# Reading a nanobody's interface with TusB

A tyrosine on a helix anchors this site, offering both an aromatic ring to lean against and a hydroxyl for hydrogen bonding. It belongs to our target, the sulfurtransferase complex subunit TusB from Ferrimonas. Every structure and every change in binding discussed here is computed rather than measured.

The target sequence: MLHTQSRSPADSDALELMLRTLTPGDGVLLMQDAVIAATLPHWQQVLAGRPCYALREDLEARGLISRVRVPIEVVDYDKFVQLTLEFEKVQAW

The starting nanobody, of 115 residues: QLQLVESGGGLVQAGGSMRLSCAASRNAGYHWVGWHRQAPGKQRELVAKIDGDYISYADSVKGRFTISRDNTKNTVYLQMNSLKVEDTAVYYCAAIELSTMQLYWGQGTQVTVSS

Predicted starting complex, target first:
Amino acid sequence: MLHTQSRSPADSDALELMLRTLTPGDGVLLMQDAVIAATLPHWQQVLAGRPCYALREDLEARGLISRVRVPIEVVDYDKFVQLTLEFEKVQAW
Amino acid sequence: QLQLVESGGGLVQAGGSMRLSCAASRNAGYHWVGWHRQAPGKQRELVAKIDGDYISYADSVKGRFTISRDNTKNTVYLQMNSLKVEDTAVYYCAAIELSTMQLYWGQGTQVTVSS
């Protein structure tokens, strides 16, 4: 399953709630205000064991692109569309 | 919920032309909108897209296919010219909606090119 997150961890527990539902092979896509998690050491470490992505356009709009670290992959809209074909289901948070 | 509905598919002879339409159930802006296709036994592949100000095509269709949009009808088109048997596939439209960041897929429309 691909989980999509749109809210900042400062404004919502959606990221923490998602962690309780993750299964092996699940991926995480950070978009909109949730992309700030890609720059936070806590979330970088918590998500390190799985495919994790952050949307380039949202990172650029917030001036965050240079602060994203491996293993989080920066992706464009083309890759976003492709990811939805690679995962059997998408869950929005 | 936004719905995308494809139409315009069917049977056409090689060398012929066909126009596909992708109508949205409401007026919506997109970050990304495009067409994919899936031939029997093959992976779904990107055919054409509009990504902000950029339009691009798969190499296999470049010069033969044209993507366009009519915002007054909330519709995206794929004009397919000089059709070949290898263009036979189910064609799907997809869009990432500007306001929600949600990705929507249409149900697909069959295009069959006979020799």

Numbering runs sequentially along each chain, without an antibody scheme. That tyrosine is the target's Tyr77, and the binder surrounds it with His31 and Trp32 from its CDR1 loop and Ile96 and Met101 from CDR3. Beside it, the target's acidic Asp78 faces CDR2, while the target's Phe80, Val81, Thr84 and Leu85 form a largely nonpolar strip under CDR3 and the framework.

## The loops around the target's Tyr77 and Asp78

Is there any binding benefit from changing the binder's histidine 31 to methionine? None: it is a predicted liability. The CDR1 histidine rests against the target's Tyr77 and hydrogen bonds to it, whereas the variant cannot be placed reliably on the target. Methionine is a poor hydrogen-bond partner, so this position may need a polar group as well as bulk.

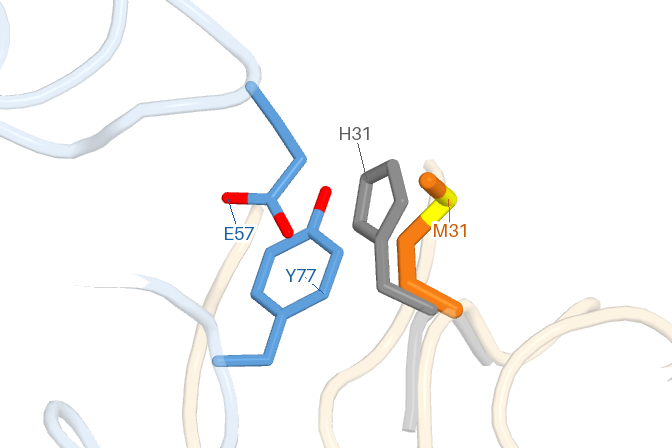
Histidine 31 to methionine beside the target's Glu57 and Tyr77, with the old side chain gray, the new one orange and target residues blue. These views use one predicted model apiece and draw its polar contacts as dashes; the text counts only contacts that most of the models share.

Relative to the starting design, does lysine 49 to arginine make a tighter or a looser binder? Far looser, by prediction. This CDR2 lysine lies against the target's Asp78 and forms a salt bridge with it. With arginine, no dependable model of the complex emerges. The positive charge survives, so perhaps the broader end of arginine fits poorly among these particular neighbours.

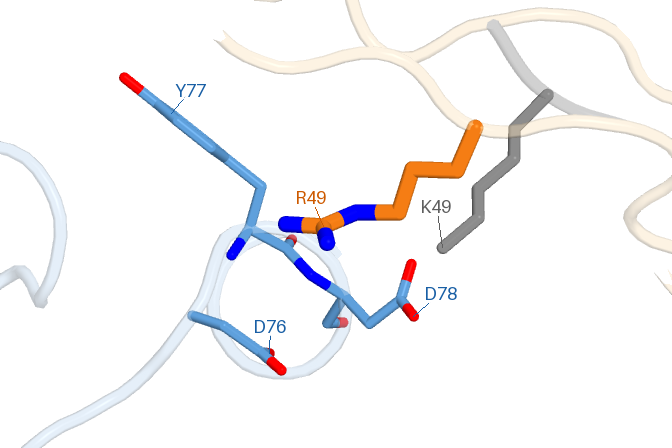
Lysine 49 to arginine, with the target's Asp76, Tyr77 and Asp78.

Can you tell whether tryptophan 32 to valine, together with threonine 100 to serine, improves or worsens binding? The pair greatly worsens predicted binding. In CDR1, Trp32 covers the target's Tyr77 and Val81 and hydrogen bonds to its Asp78, while Thr100 in CDR3 makes no consistent contact. The variant's position on the target is uncertain. Losing the large indole is the likelier cause, though the mutations are not tested separately.

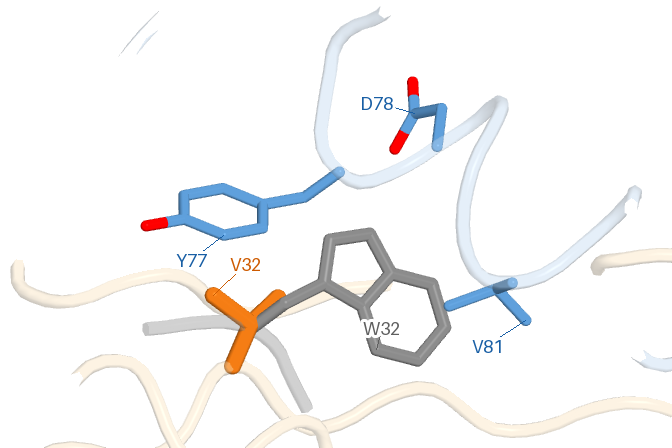
Tryptophan 32 to valine, laid onto the earlier design's pose, with the target's Tyr77, Asp78 and Val81.

Would isoleucine 96 to valine, with threonine 100 to aspartate, give the target a stronger partner? No, a much weaker one is expected. Ile96 in CDR3 nestles against the target's Tyr77, Phe80 and Val81, and the binder's Thr100 has no regular partner. The variant finds no convincing placement. A shorter hydrophobic side chain could leave a gap, and a new negative charge could be unwelcome, but we cannot divide the blame.

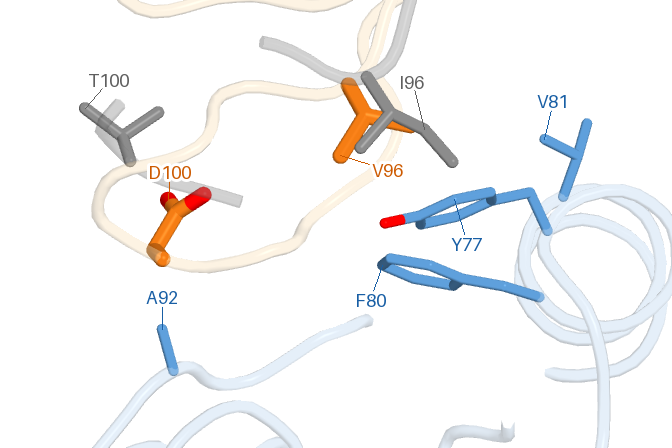
Isoleucine 96 to valine and threonine 100 to aspartate, laid onto the earlier pose, with the target's Tyr77, Phe80, Val81 and Ala92.

Is the variant with alanine 28 to serine and tryptophan 32 to tyrosine an improvement or a regression? A large regression in modelled binding. Both mutations lie in CDR1, where Ala28 has no lasting contact, and the new complex is too uncertain to interpret. Tyrosine is aromatic too, but its smaller ring may not span the target's Tyr77, Asp78 and Val81 as tryptophan does. The starting design still stands.

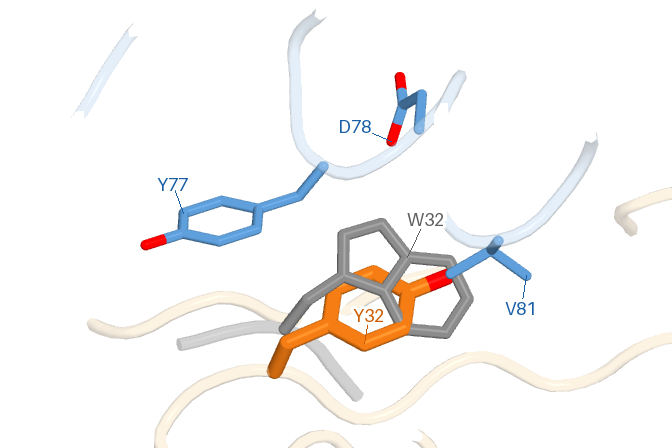
Tryptophan 32 to tyrosine, overlaid on the earlier pose, with the target's Tyr77, Asp78 and Val81.

Up, down or flat: where does binding go when we change aspartate 51 to glutamate? Up, in the prediction. Asp51 in CDR2 sits near the like charge of the target's Asp78. Glutamate, one methylene longer, reaches the target's Tyr77 and lies against it, although it is now close to both Glu57 and Asp78 of the target. The added packing plausibly outweighs the repulsion. We carry Glu51 forward in the best design so far.

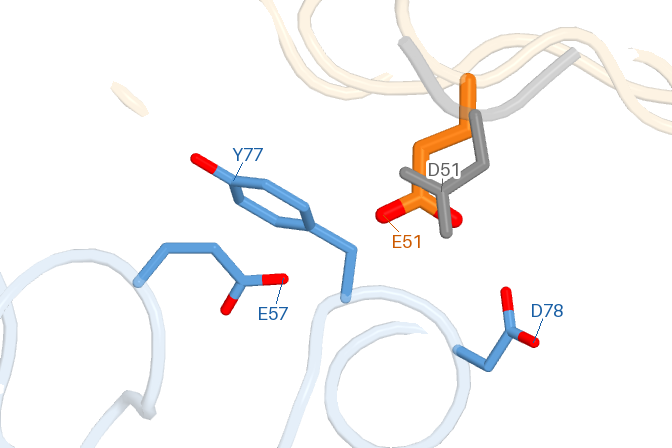
Aspartate 51 to glutamate, with the target's Glu57, Tyr77 and Asp78.

Does binding gain anything from isoleucine 96 to leucine? Nothing: the computed loss is large. Isoleucine fits against the target's Tyr77, Phe80 and Val81, but the leucine variant has no trustworthy bound arrangement. These side chains have the same atoms and differ in where they branch, which suggests that shape matters here beyond hydrophobicity.

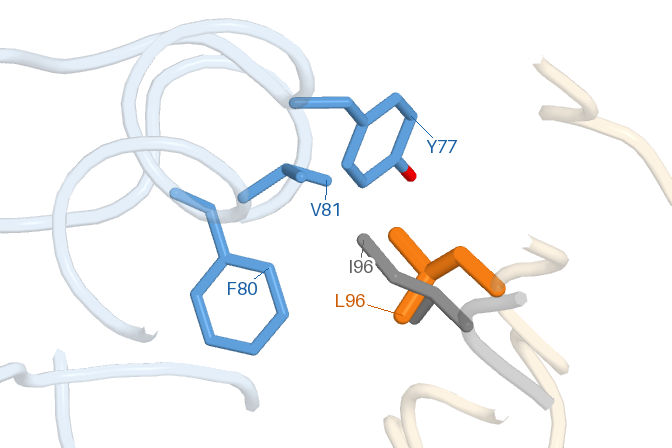
Isoleucine 96 to leucine, with the target's Tyr77, Phe80 and Val81.

Take histidine 31 to lysine together with lysine 49 to arginine: tighter or looser than the best design so far? Tighter, as modelled. Lys31 still lies along the target's Tyr77, and trades histidine's hydrogen bond for a salt bridge to the target's Glu57. Arg49 keeps the salt bridge to the target's Asp78, without lysine's packing. Elsewhere, the binder's Met101 lets go of the target's Met31 and Gln32, and the binder's Leu103 leaves the target's Phe80.

Recall that arginine fares badly as a lone change to the starting design. It now has Lys31 and Glu51 for company, so its effect seems to depend on context. The new salt bridge is a tempting explanation for the gain, but the result belongs to the pair, and we keep both.

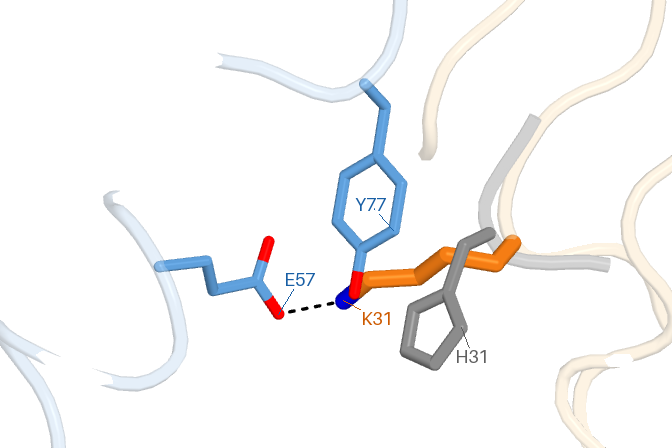
Histidine 31 to lysine, with the target's Glu57 and Tyr77.

## The acidic edge and the nonpolar strip

Do glutamate 51 to isoleucine and leucine 103 to phenylalanine together improve binding or worsen it? They are predicted to worsen it. Ile51 removes a like charge but only grazes the target's Tyr77 and Asp78. In CDR3, Phe103 adds the target's Phe80 to leucine's contacts with Val81 and Thr84. The binder's Met101 regains the target's Gln32, while framework Trp105 loses the target's Val81. The lost packing may outweigh the gains, though neither mutation is isolated.

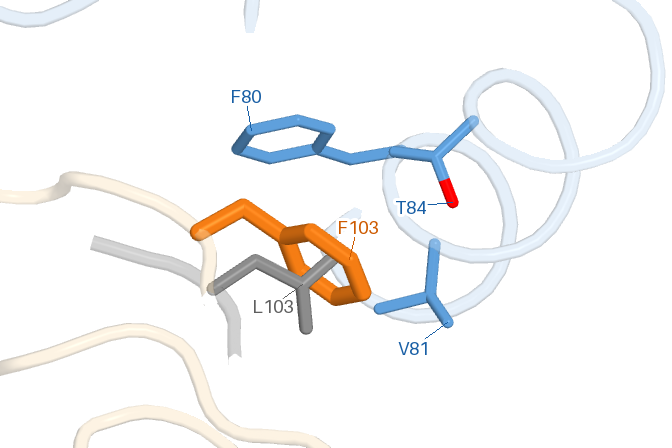
Leucine 103 to phenylalanine, with the target's Phe80, Val81 and Thr84.

Does lysine 31 to serine offer the target a stronger partner than the best design so far? No, a far weaker one by prediction. Lysine reaches past the target's Tyr77 to pair with its Glu57, and with serine the binder's placement becomes doubtful. Serine is polar, but probably too short to replace either lysine or histidine here.

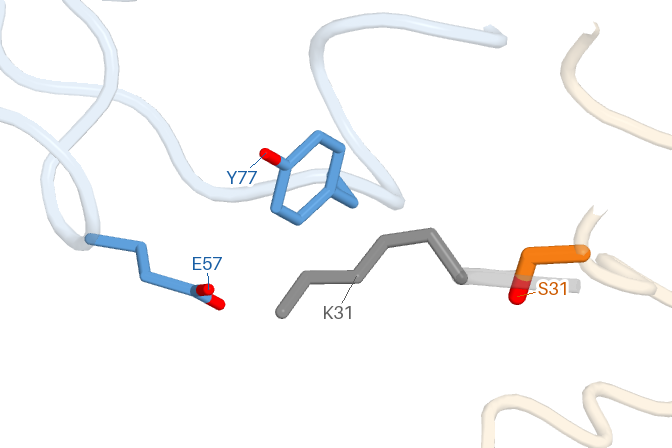
Lysine 31 to serine, laid onto the earlier pose, with the target's Glu57 and Tyr77.

Should we count arginine 49 to histidine, plus glutamate 51 to methionine, as an improvement or a regression? A steep regression in computed binding. Before the change, these CDR2 residues supply a salt bridge to the target's Asp78 and packing against its Tyr77; afterwards, there is no reliable complex to inspect. Histidine is shorter and mostly uncharged, so a lost salt bridge is a reasonable suspect, although methionine may contribute.

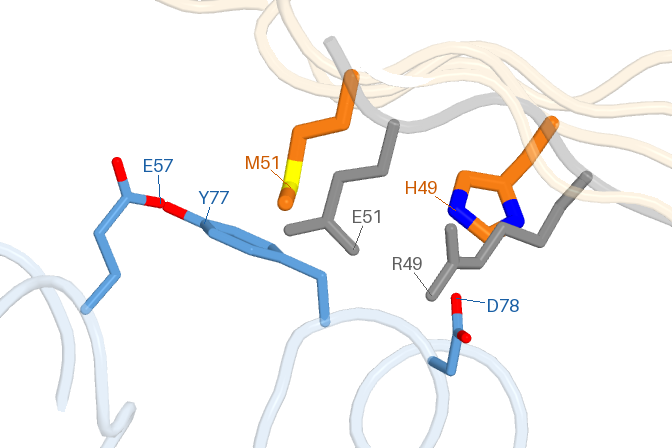
Glutamate 51 to methionine and arginine 49 to histidine, with the target's Glu57, Tyr77 and Asp78.

After leucine 103 to threonine, is binding up, down or flat? Sharply down, in the prediction. Leucine touches the target's Val81 and Thr84, while the threonine variant settles into no clear position. Threonine is smaller and carries a hydroxyl, and that polar group may be costly to bury against this strip.

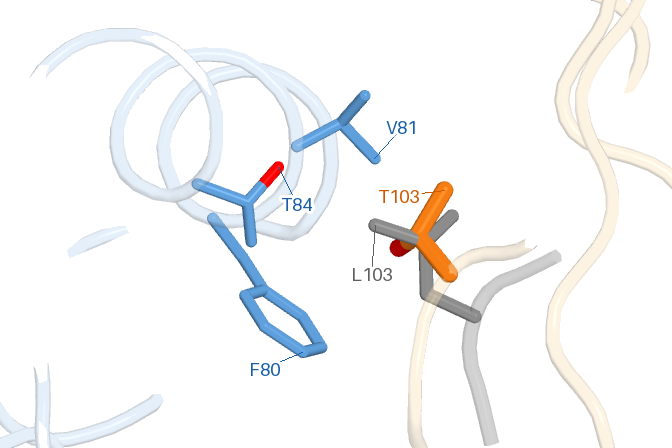
Leucine 103 to threonine, overlaid on the earlier pose, with the target's Phe80, Val81 and Thr84.

Is there any benefit from leucine 103 to valine? Yes, a large predicted benefit. Val103 gives up the target's Val81, keeps its Thr84 and picks up its Phe80. The binder's Trp105 gains a hydrogen bond to the target's Thr84, and the binder's Met101 returns to the target's Met31. A compact side chain may let its neighbours seat better. Valine and threonine have nearly the same shape, so their contrast points to a need for nonpolar character. Val103 joins the best design so far.

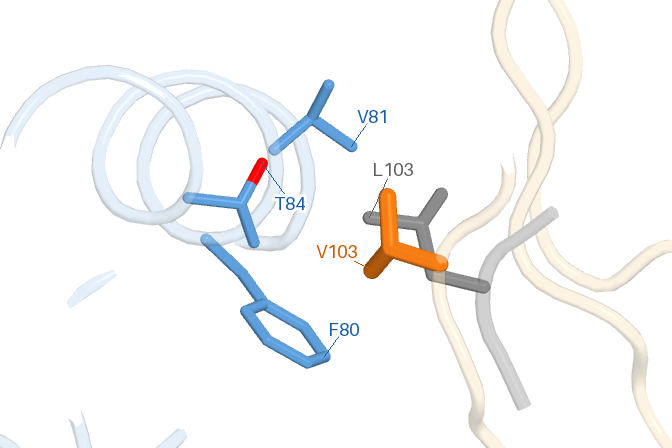
Leucine 103 to valine, with the target's Phe80, Val81 and Thr84.

## The rim and the centre of the site

Does serine 56 to glycine make the binder tighter or looser? Neither: predicted affinity is about the same. This CDR2 position makes no persistent contact with the target as either residue, so there is presumably little to gain or lose. We retain serine.

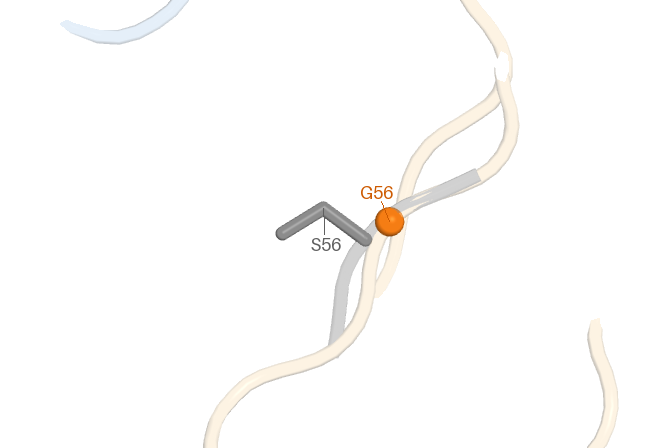
Serine 56 to glycine, with no target residue near enough to be drawn.

Can you say whether methionine 101 to histidine helps or harms binding? It harms modelled binding. Met101 in CDR3 touches the target's Met31 and Tyr77. Histidine keeps the target's Met31 and gains its Gln32, but loses the tyrosine. Flexible, nonpolar methionine seems better suited to reaching that ring, and it stays.

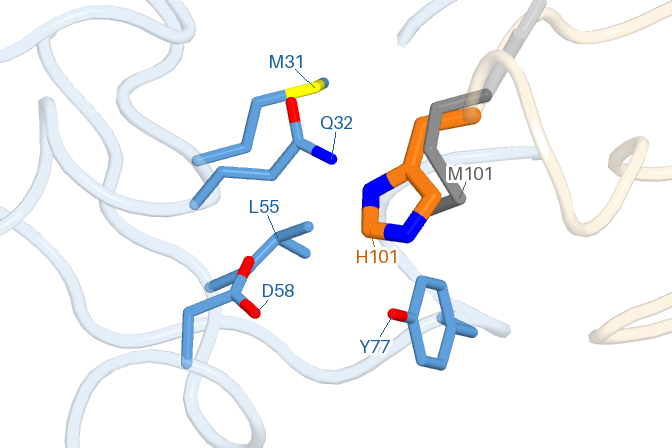
Methionine 101 to histidine, with the target's Met31, Gln32, Leu55, Asp58 and Tyr77.

Would glycine 29 to valine, with arginine 49 to lysine, make a stronger partner? No, a roughly equivalent one is predicted. Position 29 in CDR1 has no steady contact either way. Lys49 preserves the salt bridge to the target's Asp78 and adds packing there, while the binder's Glu51 slips off the target's Tyr77. Either positive residue appears workable in this setting. Neither mutation is carried forward.

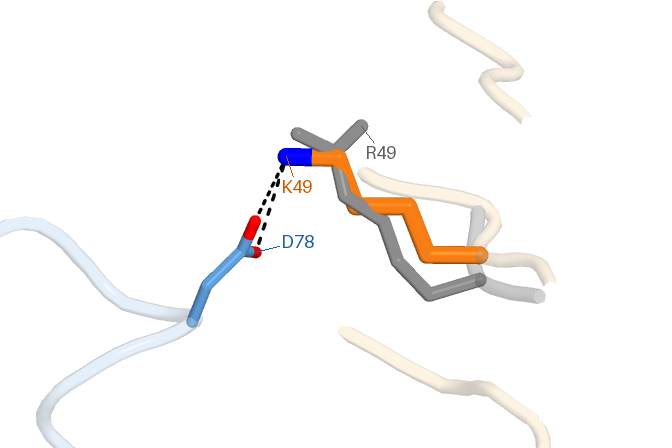
Arginine 49 to lysine, with the target's Asp78.

Is tryptophan 32 to isoleucine a step forward or back from the best design so far? A long step back in predicted binding. Tryptophan lies across the target's Tyr77 and Val81 and hydrogen bonds to its Asp78; the isoleucine variant cannot be positioned with confidence. This time the mutation stands alone, which suggests that a smaller hydrophobic side chain cannot replace the indole's broad face and hydrogen-bond donor.

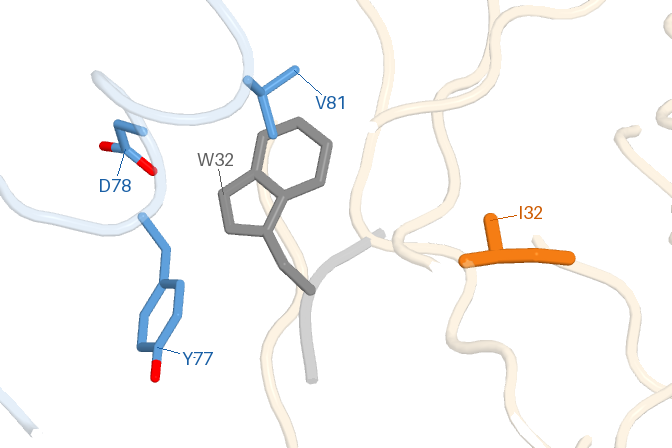
Tryptophan 32 to isoleucine, laid onto the earlier pose, with the target's Tyr77, Asp78 and Val81.

## The interface as a whole

The best design overall carries histidine 31 to lysine, lysine 49 to arginine, aspartate 51 to glutamate and leucine 103 to valine. Its predicted binding is far better than that of the start, and its interface is modelled with confidence.

Its sequence: QLQLVESGGGLVQAGGSMRLSCAASRNAGYKWVGWHRQAPGKQRELVARIEGDYISYADSVKGRFTISRDNTKNTVYLQMNSLKVEDTAVYYCAAIELSTMQVYWGQGTQVTVSS

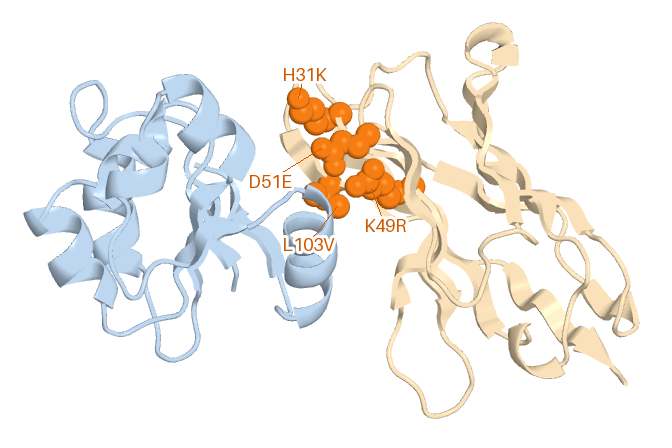
The whole final complex, with the target pale blue, the binder pale orange and side chains that differ from the start as orange spheres.

So what does this target want from a binder? At the centre, the predictions favor enclosing the target's Tyr77 with tryptophan at binder position 32, isoleucine at 96 and methionine at 101. Along the nonpolar strip, they favor a small, branched, nonpolar valine at binder position 103. The framework supports it, with Trp105 meeting the target's Val81, Thr84 and Leu85, and the binder's Arg44 also resting on that leucine.

At the acidic edge, they favor long positive side chains: lysine at binder position 31 for the target's Glu57, and lysine or, with suitable neighbours, arginine at 49 for the target's Asp78. At binder position 51, glutamate is preferred to aspartate, apparently for its reach.

The predictions argue against giving the binder methionine or serine at 31, a smaller residue at 32, histidine at 101 or threonine at 103, and probably against removing the charge at 49. Even a swap as mild as isoleucine 96 to leucine is best avoided on a surface that appears so sensitive to shape.